Mutating a nanobody against antibiotic biosynthesis monooxygenase

The target is antibiotic biosynthesis monooxygenase from a Gemmatimonadaceae bacterium.

Target sequence: MIVVVSRFRVANGMEESVRRAFIERPHRVDRAPGFLGVEALTDREDPTIFYLVTRWTDVESFEEWYGSDEHQRSHALIPDGLKLDAGWTAVRYLLPVDSEGHEEELP

Starting nanobody, numbered sequentially along the chain: EVQLVESGGGLVQTGDSLRLSCAASGSIDSIAVYAWFRQAPGKQRELVARVLSARSIHYADFAKVRFTISRDTAKQTVYLQMSSLRPEDTAVYYCAVRLVFLTYWGQGTQVTVSS

Predicted starting complex, target first:
Amino acid sequence: MIVVVSRFRVANGMEESVRRAFIERPHRVDRAPGFLGVEALTDREDPTIFYLVTRWTDVESFEEWYGSDEHQRSHALIPDGLKLDAGWTAVRYLLPVDSEGHEEELP
Amino acid sequence: EVQLVESGGGLVQTGDSLRLSCAASGSIDSIAVYAWFRQAPGKQRELVARVLSARSIHYADFAKVRFTISRDTAKQTVYLQMSSLRPEDTAVYYCAVRLVFLTYWGQGTQVTVSS
């Protein structure tokens, strides 16, 4: 399993519109091969900061989705004119510390 | 803000090769989709190729044989090697980077292929 975290900061006061877009999202990623789940989160102290936490069976499944036309269409509700602080914005691949594929001995 | 600068365009003859470069300025993390698009006069902009990683490369059908996309991660640069150029490859070629859900575009570089 791979975790992909996208963090971004809204730079132009459109954070409420972005939050609404994620609430109303078209759920296209839910049908993507290898998709396991998504959470959209905002920072408790700074409402301009967002995290998208997605889980996938493998990197290849995420990359197929991320590079696809379906990914582009899934953001149709993102407001026109949105600006992000590019210096804050990052996409990172993460591995679970107590990992997928790890089996503990059963009692 | 991400800014993209294309270079390497120009006037060439049918059958020539040409290498386009696109350098990204600003902070980009290691995970972004780099792409080349082209737009001929009176036509819609169309994908030429995109790359996310060495294992995630896609070409439009017209580009599969004659064009190669590659990138230099350390320099934040993407390349398009074009071979066996034809007059129908004449277009403005645009570099693009998708970071999360926003696409940043370059200003374009003209490629003209004469008969």
């Amino acid at each position: 399993m791979i975790v992909v975290v996208s963090r971004f900061r809204v730079a132009n006061g459109m954070e409420e519109s972005v939050r609404r877009a994620f609430i109303e999202r078209p759920h296209r990623v839910d049908r993507a091969p290898g998709f396991l789940g998504v959470e959209a989160l905002t920072d408790r102290e700074d409402p301009t900061i967002f995290y998208l936490v997605t889980r996938w069976t493998d990197v290849e499944s995420f990359e197929e989705w991320y590079g696809s036309d379906e990914h582009q269409r899934s953001h149709a509700l993102i407001p026109d004119g949105l600006k992000l602080d590019a210096g804050w914005t990052a996409v990172r691949y993460l591995l679970p510390v107590d990992s997928e594929g790890h089996e503990e001995e059963l009692p | 803000e991400v800014q993209l600068v294309e270079s390497g365009g120009g006037l060439v003859q049918t059958g020539d090769s040409l290498r386009l470069s696109c350098a990204a300025s600003g902070s980009i993390d290691s995970i972004a989709v780099y792409a080349w698009f082209r737009q001929a006069p009176g036509k819609q902009r169309e994908l030429v190729a995109r790359v996310l990683s060495a294992r995630s490369i896609h070409y439009a059908d017209f580009a599969k044989v004659r064009f190669t996309i590659s990138r230099d991660t350390a320099k934040q640069t993407v390349y398009l090697q074009m071979s066996s150029l034809r007059p129908e490859d004449t277009a403005v070629y645009y570099c693009a980077v998708r970071l999360v859900f926003l696409t940043y575009w370059g200003q374009g570089t003209q490629v003209t292929v004469s008969s």

All structures and binding changes here are computed predictions, not laboratory measurements.

Step 1. In the binder's CDR2, R50 lies against the target's G67 and hydrogen-bonds to its backbone, while L52 rests on the target's E63 and Y66. What does R50→Y + L52→R do? Result: The variant ranks worse and is dropped. It has no reliable modelled pose, so neither mutation can be singled out.

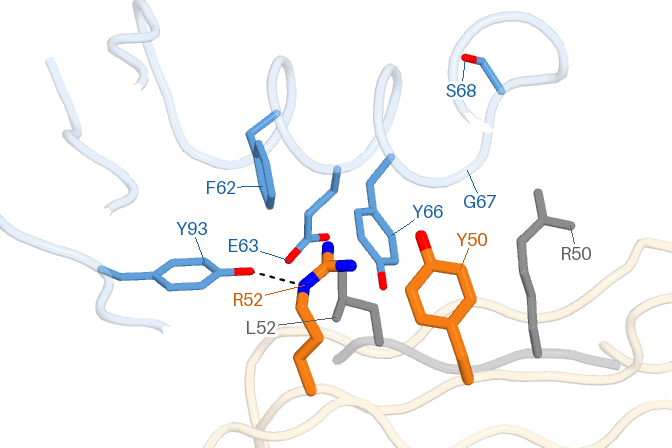
R50→Y + L52→R near the target's E63, Y66 and G67, with old side chains gray, new ones orange and target residues blue. Only one of the repeated predictions is pictured each time, with dashes for its possible hydrogen bonds; the text follows the consensus of the predictions, so the two can differ.

Step 2. The binder's I31, in CDR1, lies along target strand residues V91, R92 and Y93. In CDR3, F101 nestles among the target's F8, H75, I78, L82 and L84, and L102 also touches L84. How does I31→L + F101→P + L102→R fare? Result: Predicted binding is far weaker, with no dependable pose, and the mutations are discarded. Taking an aromatic ring from a largely hydrophobic pocket and putting a charge beside it could both hurt, though their effects are not separated.

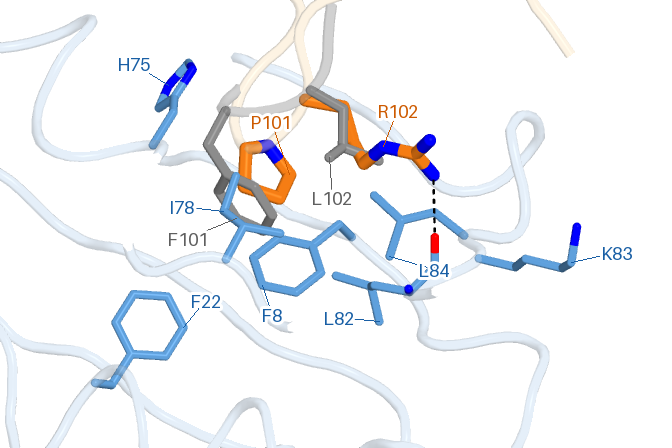
F101→P + L102→R near the target's F8, H75, I78, L82 and L84.

Step 3. The binder's V100 sits against the target's S6, and its backbone hydrogen-bonds to the target's Y66. What follows from V100→K? Result: Predicted binding is sharply reduced, so valine stays. The model finds no convincing pose; a long, charged side chain probably fits poorly in this enclosed spot.

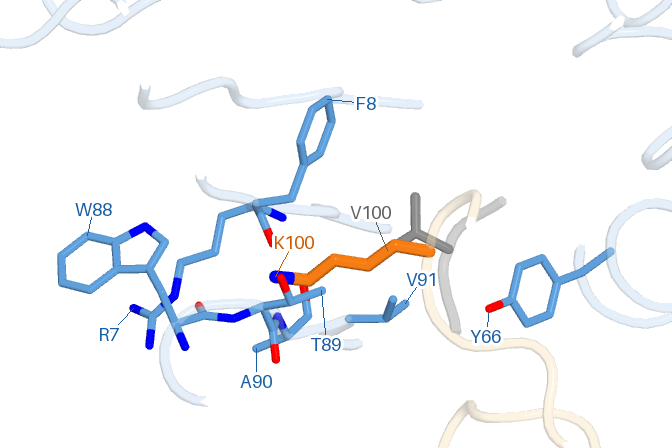
V100→K, laid onto the earlier design's pose, near the target's F8, Y66 and T89.

Step 4. The binder's R98, in CDR3, forms two hydrogen bonds with the target's Y66 and leans on its H71. What is the effect of R98→S? Result: Predicted binding is essentially unchanged, and the starting design remains the running best. Serine only grazes Y66, suggesting that arginine's contacts contribute little overall.

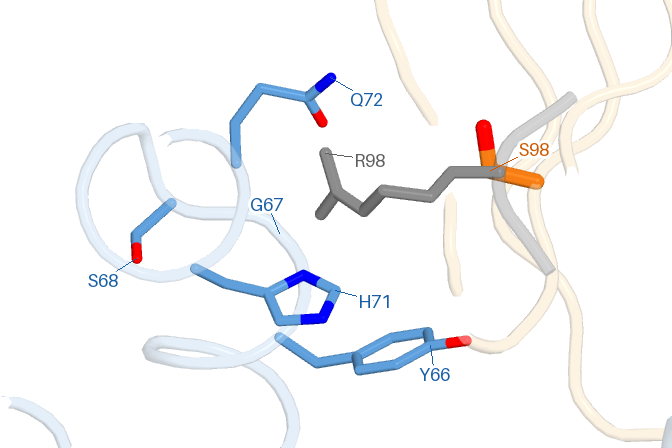
R98→S near the target's Y66, H71 and Q72.

Step 5. The binder's D29, in CDR1, just brushes the target's A90 and R92, and F101 occupies the pocket around the target's F8. Where does D29→V + F101→Y rank? Result: It ranks about level and is not kept. V29 skims R92, while Y101 holds on to F8, H75 and I78 and reaches the target's F22 instead of L82 and L84. The pocket seems to accept another aromatic ring, although opposing effects could be cancelling.

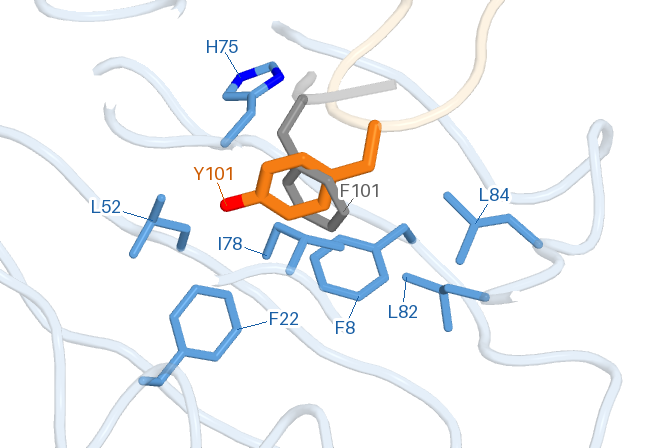
F101→Y among the target's F8, F22, H75 and I78.

Step 6. The binder's L102 rests on the target's loop residue L84. What happens with L102→V? Result: Predicted binding hardly moves, and leucine stays. Valine touches both L82 and L84, so either aliphatic side chain appears to suit this greasy patch.

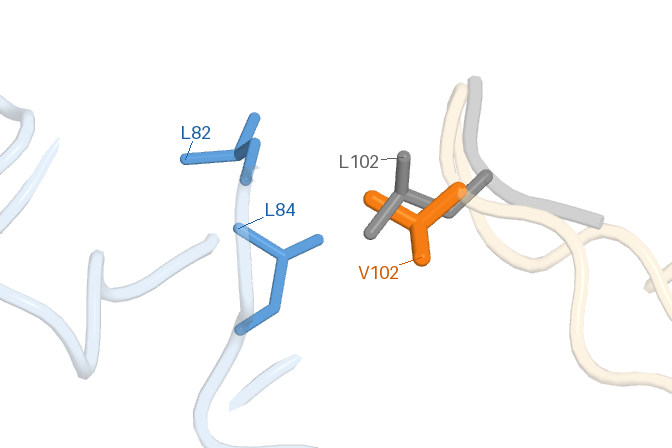
L102→V beside the target's L82 and L84.

Step 7. The binder's I31 covers the target's V91, R92 and Y93. How does I31→N compare? Result: Predicted binding is improved, making this the running best. N31 still contacts V91 and Y93, its side chain hydrogen-bonds to the V91 backbone, and its own backbone bonds to the target's Y66. An amide can pair with a strand's exposed backbone as isoleucine cannot, which probably explains the gain.

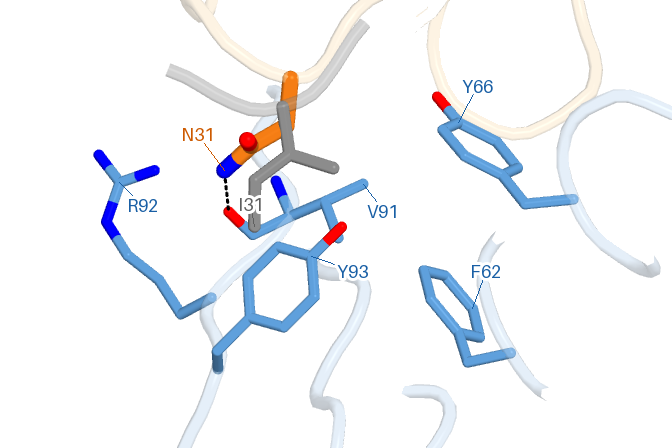
I31→N near the target's Y66, V91, R92 and Y93.

Step 8. The binder's L52 touches E63 and Y66 on a target helix. What does L52→V bring? Result: The design ranks better, and V52 is carried forward. Valine retains only the E63 contact, while the binder's R98 now settles against Y66. A shorter side chain may let the loops seat more comfortably on the helix.

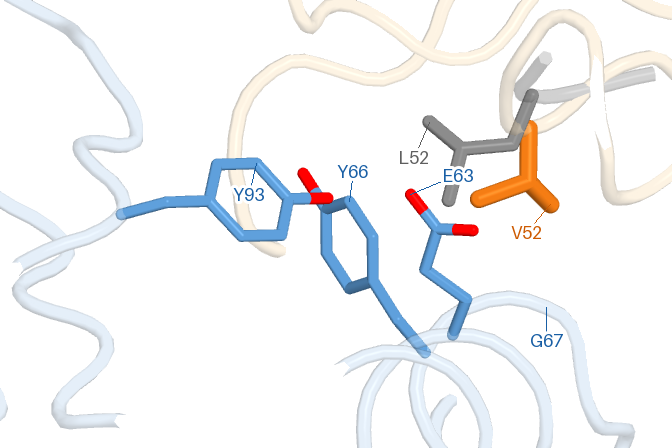
L52→V near the target's E63, Y66 and G67.

Step 9. The binder's R98 now lies against the target's Y66 and H71 and hydrogen-bonds to the Y66 backbone. How does R98→K fare? Result: Predicted binding is about the same, and the running best stands. Lysine keeps those contacts and adds hydrogen bonds to Y66 and H71. As in step 4, contacts at this position seem a poor guide to ranking.

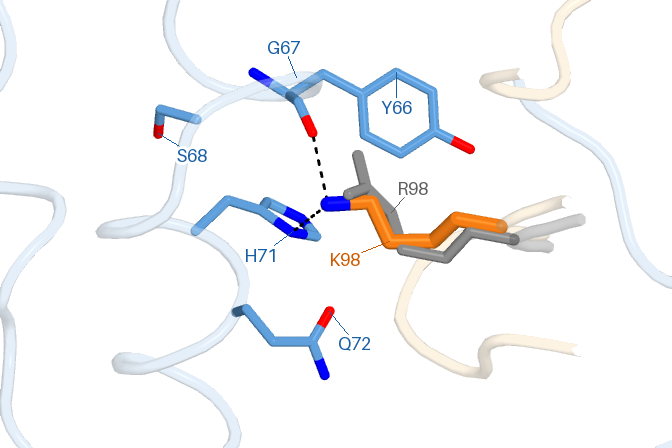
R98→K beside the target's Y66 and H71.

Step 10. The binder's Y34 (CDR1) and T103 (CDR3) have no lasting target contact, and R98 sits on the target's Y66 and H71. What comes of Y34→W + R98→K + T103→R? Result: Predicted binding is stronger, and all three join the running best. R103 hydrogen-bonds to the target's Q72, K98 behaves as in step 9, and W34 makes no steady contact. Since R98→K alone was neutral, the gain probably involves arginine's longer reach, an indirect effect of tryptophan on the loops, or both.

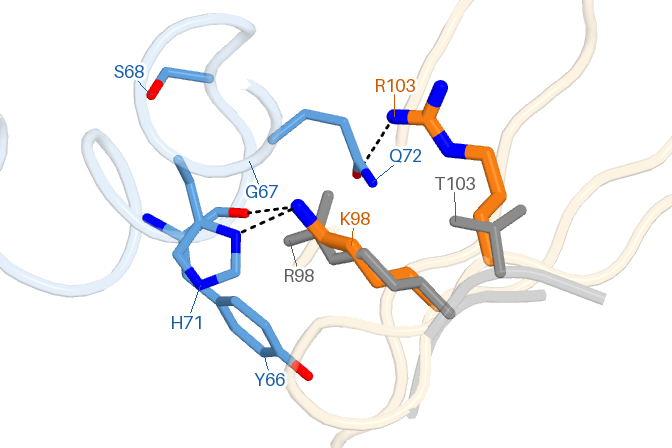
R98→K + T103→R near the target's Y66, H71 and Q72.

Step 11. The binder's S53, in CDR2, hydrogen-bonds to the target's E63. What does S53→Y do? Result: It ranks worse, so serine is retained. Tyrosine only glances off E63, probably because its ring holds the hydroxyl too far out to replace serine's bond to the carboxylate.

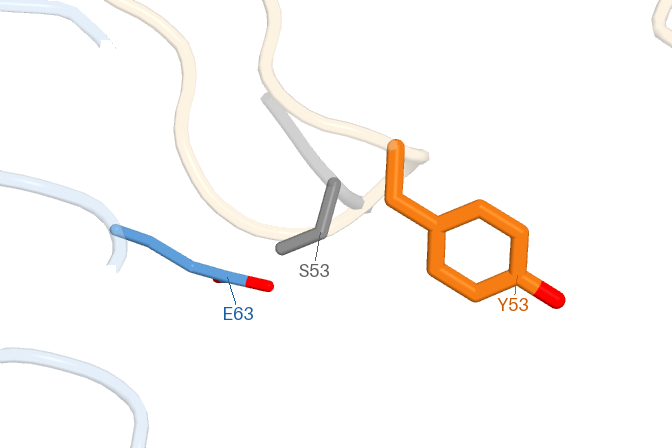
S53→Y beside the target's E63.

Step 12. In the running best, the binder's D29 now rests on the target's A90 and hydrogen-bonds to the V91 backbone. How does D29→E compare? Result: Predicted binding is reduced, and the mutation is dropped. Glutamate still touches A90 but trades the backbone bond for a salt bridge with the target's R92. The charge is the same, so the extra length may be what suits this strand less well.

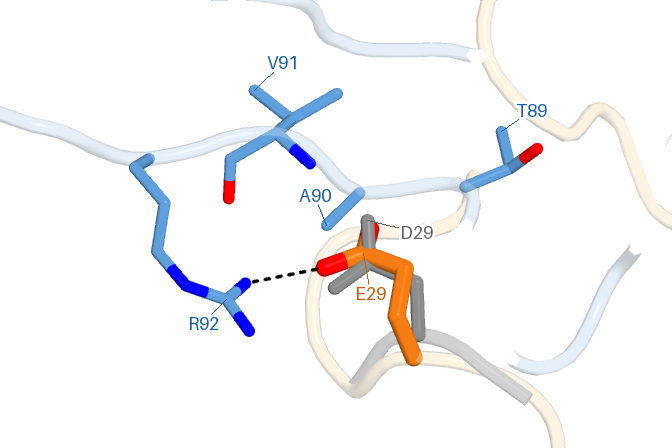
D29→E near the target's A90, V91 and R92.

Step 13. With the binder's D29 still on the target's A90 and V91, what is the outcome of D29→L? Result: The variant ranks far worse and is set aside. Leucine makes no lasting target contact, and the binder's K98 loses its hold on the target's Y66. Losing the V91 hydrogen bond is a plausible cause; when valine was tolerated here in step 5, D29 had not yet formed that bond.

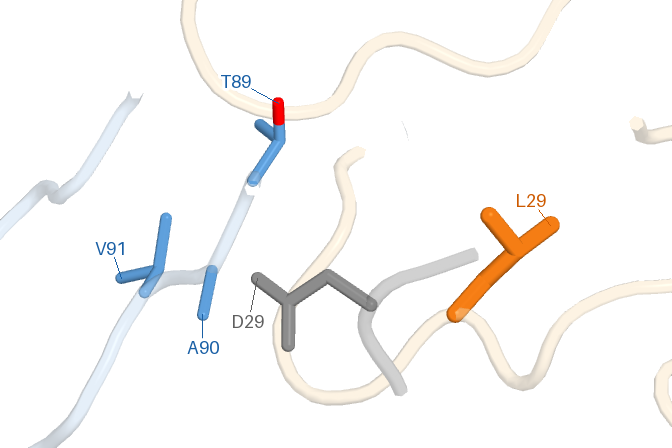
D29→L near the target's T89, A90 and V91.

Step 14. The binder's D29 bonds to the target's V91, R103 bonds to its Q72, and Y104, in CDR3, grazes its L84. How does D29→N + R103→K + Y104→F rank? Result: Predicted binding is much weaker, and none is kept. N29 preserves aspartate's contacts, but K103 and F104 have no steady ones, and the binder's K98 again leaves the target's Y66. The lost Q72 bond or the missing charge at 29 may matter, but the three mutations cannot be disentangled.

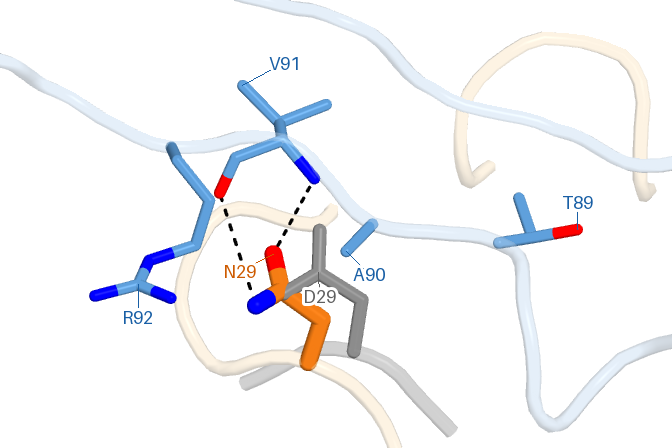
D29→N near the target's A90, V91 and R92.

Step 15. In the binder's CDR1, S27 brushes the target's A86 and G87, and A32 brushes its Y66. What follows from S27→K + A32→N? Result: Predicted binding is improved, and this becomes the running best. K27 has no steady target contact and N32 only skims Y66, so their own contacts do not explain the gain. Nearby, the binder's N31 regains contacts with Y66 and V91 and its V33 reaches G67, hinting at a shift in the loop.

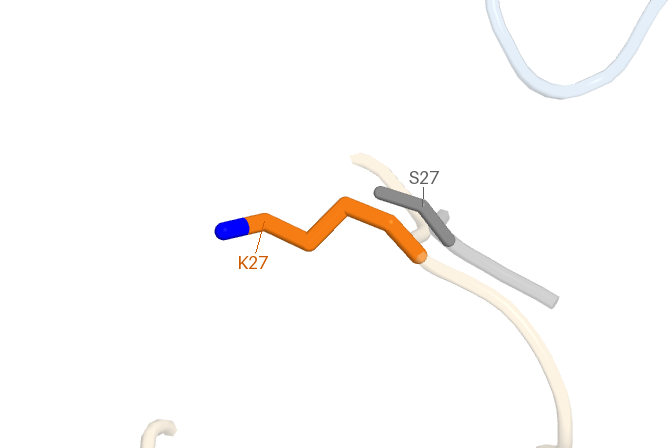
S27→K, with no target residue close enough to be drawn.

Step 16. The binder's K98 lies against the target's Y66 and H71 and hydrogen-bonds to both, as well as to Q72. What does K98→T do? Result: Predicted binding is unchanged, and lysine stays. Threonine scarcely reaches Y66 and Q72, while the backbone of the binder's V100 gains a hydrogen bond to H71. Like serine earlier, it suggests that a long side chain is optional here.

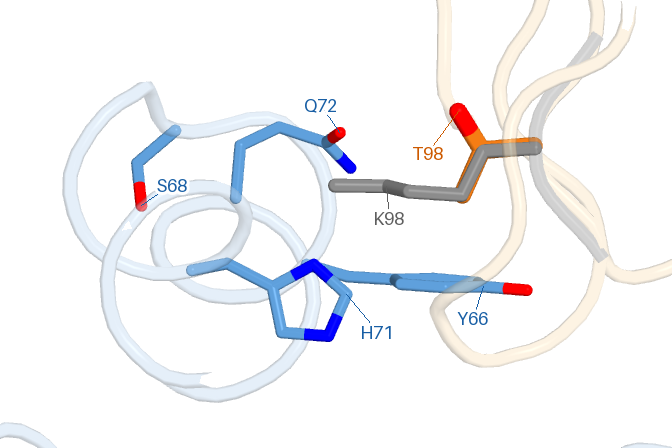
K98→T near the target's Y66, H71 and Q72.

The best design overall comes from step 15 and carries S27→K + I31→N + A32→N + Y34→W + L52→V + R98→K + T103→R. It ranks far better than the start, with a confidently predicted interface.

Final sequence: EVQLVESGGGLVQTGDSLRLSCAASGKIDSNNVWAWFRQAPGKQRELVARVVSARSIHYADFAKVRFTISRDTAKQTVYLQMSSLRPEDTAVYYCAVKLVFLRYWGQGTQVTVSS

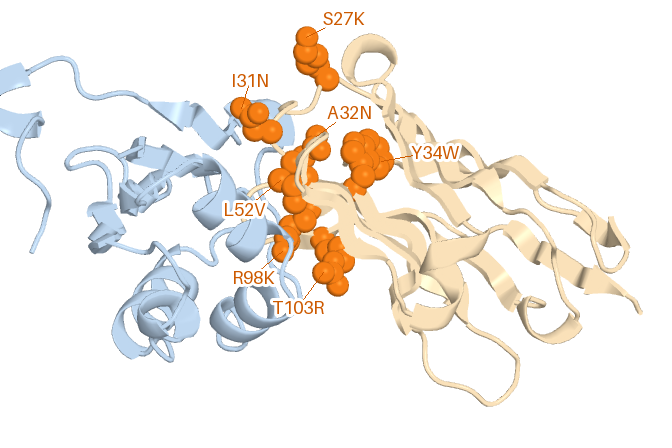
The final complex, with the target pale blue, the binder pale orange and side chains that differ from the start as orange spheres.

Against this target, the predictions favor short polar side chains along the strand at A90 to Y93, with the binder's D29 and N31 both hydrogen-bonding to the V91 backbone. On the helix bearing E63, Y66 and G67, they favor a compact valine at binder position 52 and serine at 53, with the binder's R50 bonding to G67 and pairing with E64.

In CDR3, the favored pattern is valine at 100 against the target's S6 and T89, an aromatic ring at 101 in the pocket formed by F8, F22, H75, I78 and L82, and an aliphatic residue at 102 on L84. Arginine at 103 reaches the target's Q72, though its benefit is never isolated. Binder position 98 tolerates long or short polar residues despite its many contacts.

The predictions argue against lysine at binder position 100, tyrosine at 53, and glutamate or leucine at 29 once aspartate there bonds to the strand. Changes that ranked worse only in combination, such as tyrosine at 50 with arginine at 52, or proline at 101 with arginine at 102, call for caution but remain untested individually.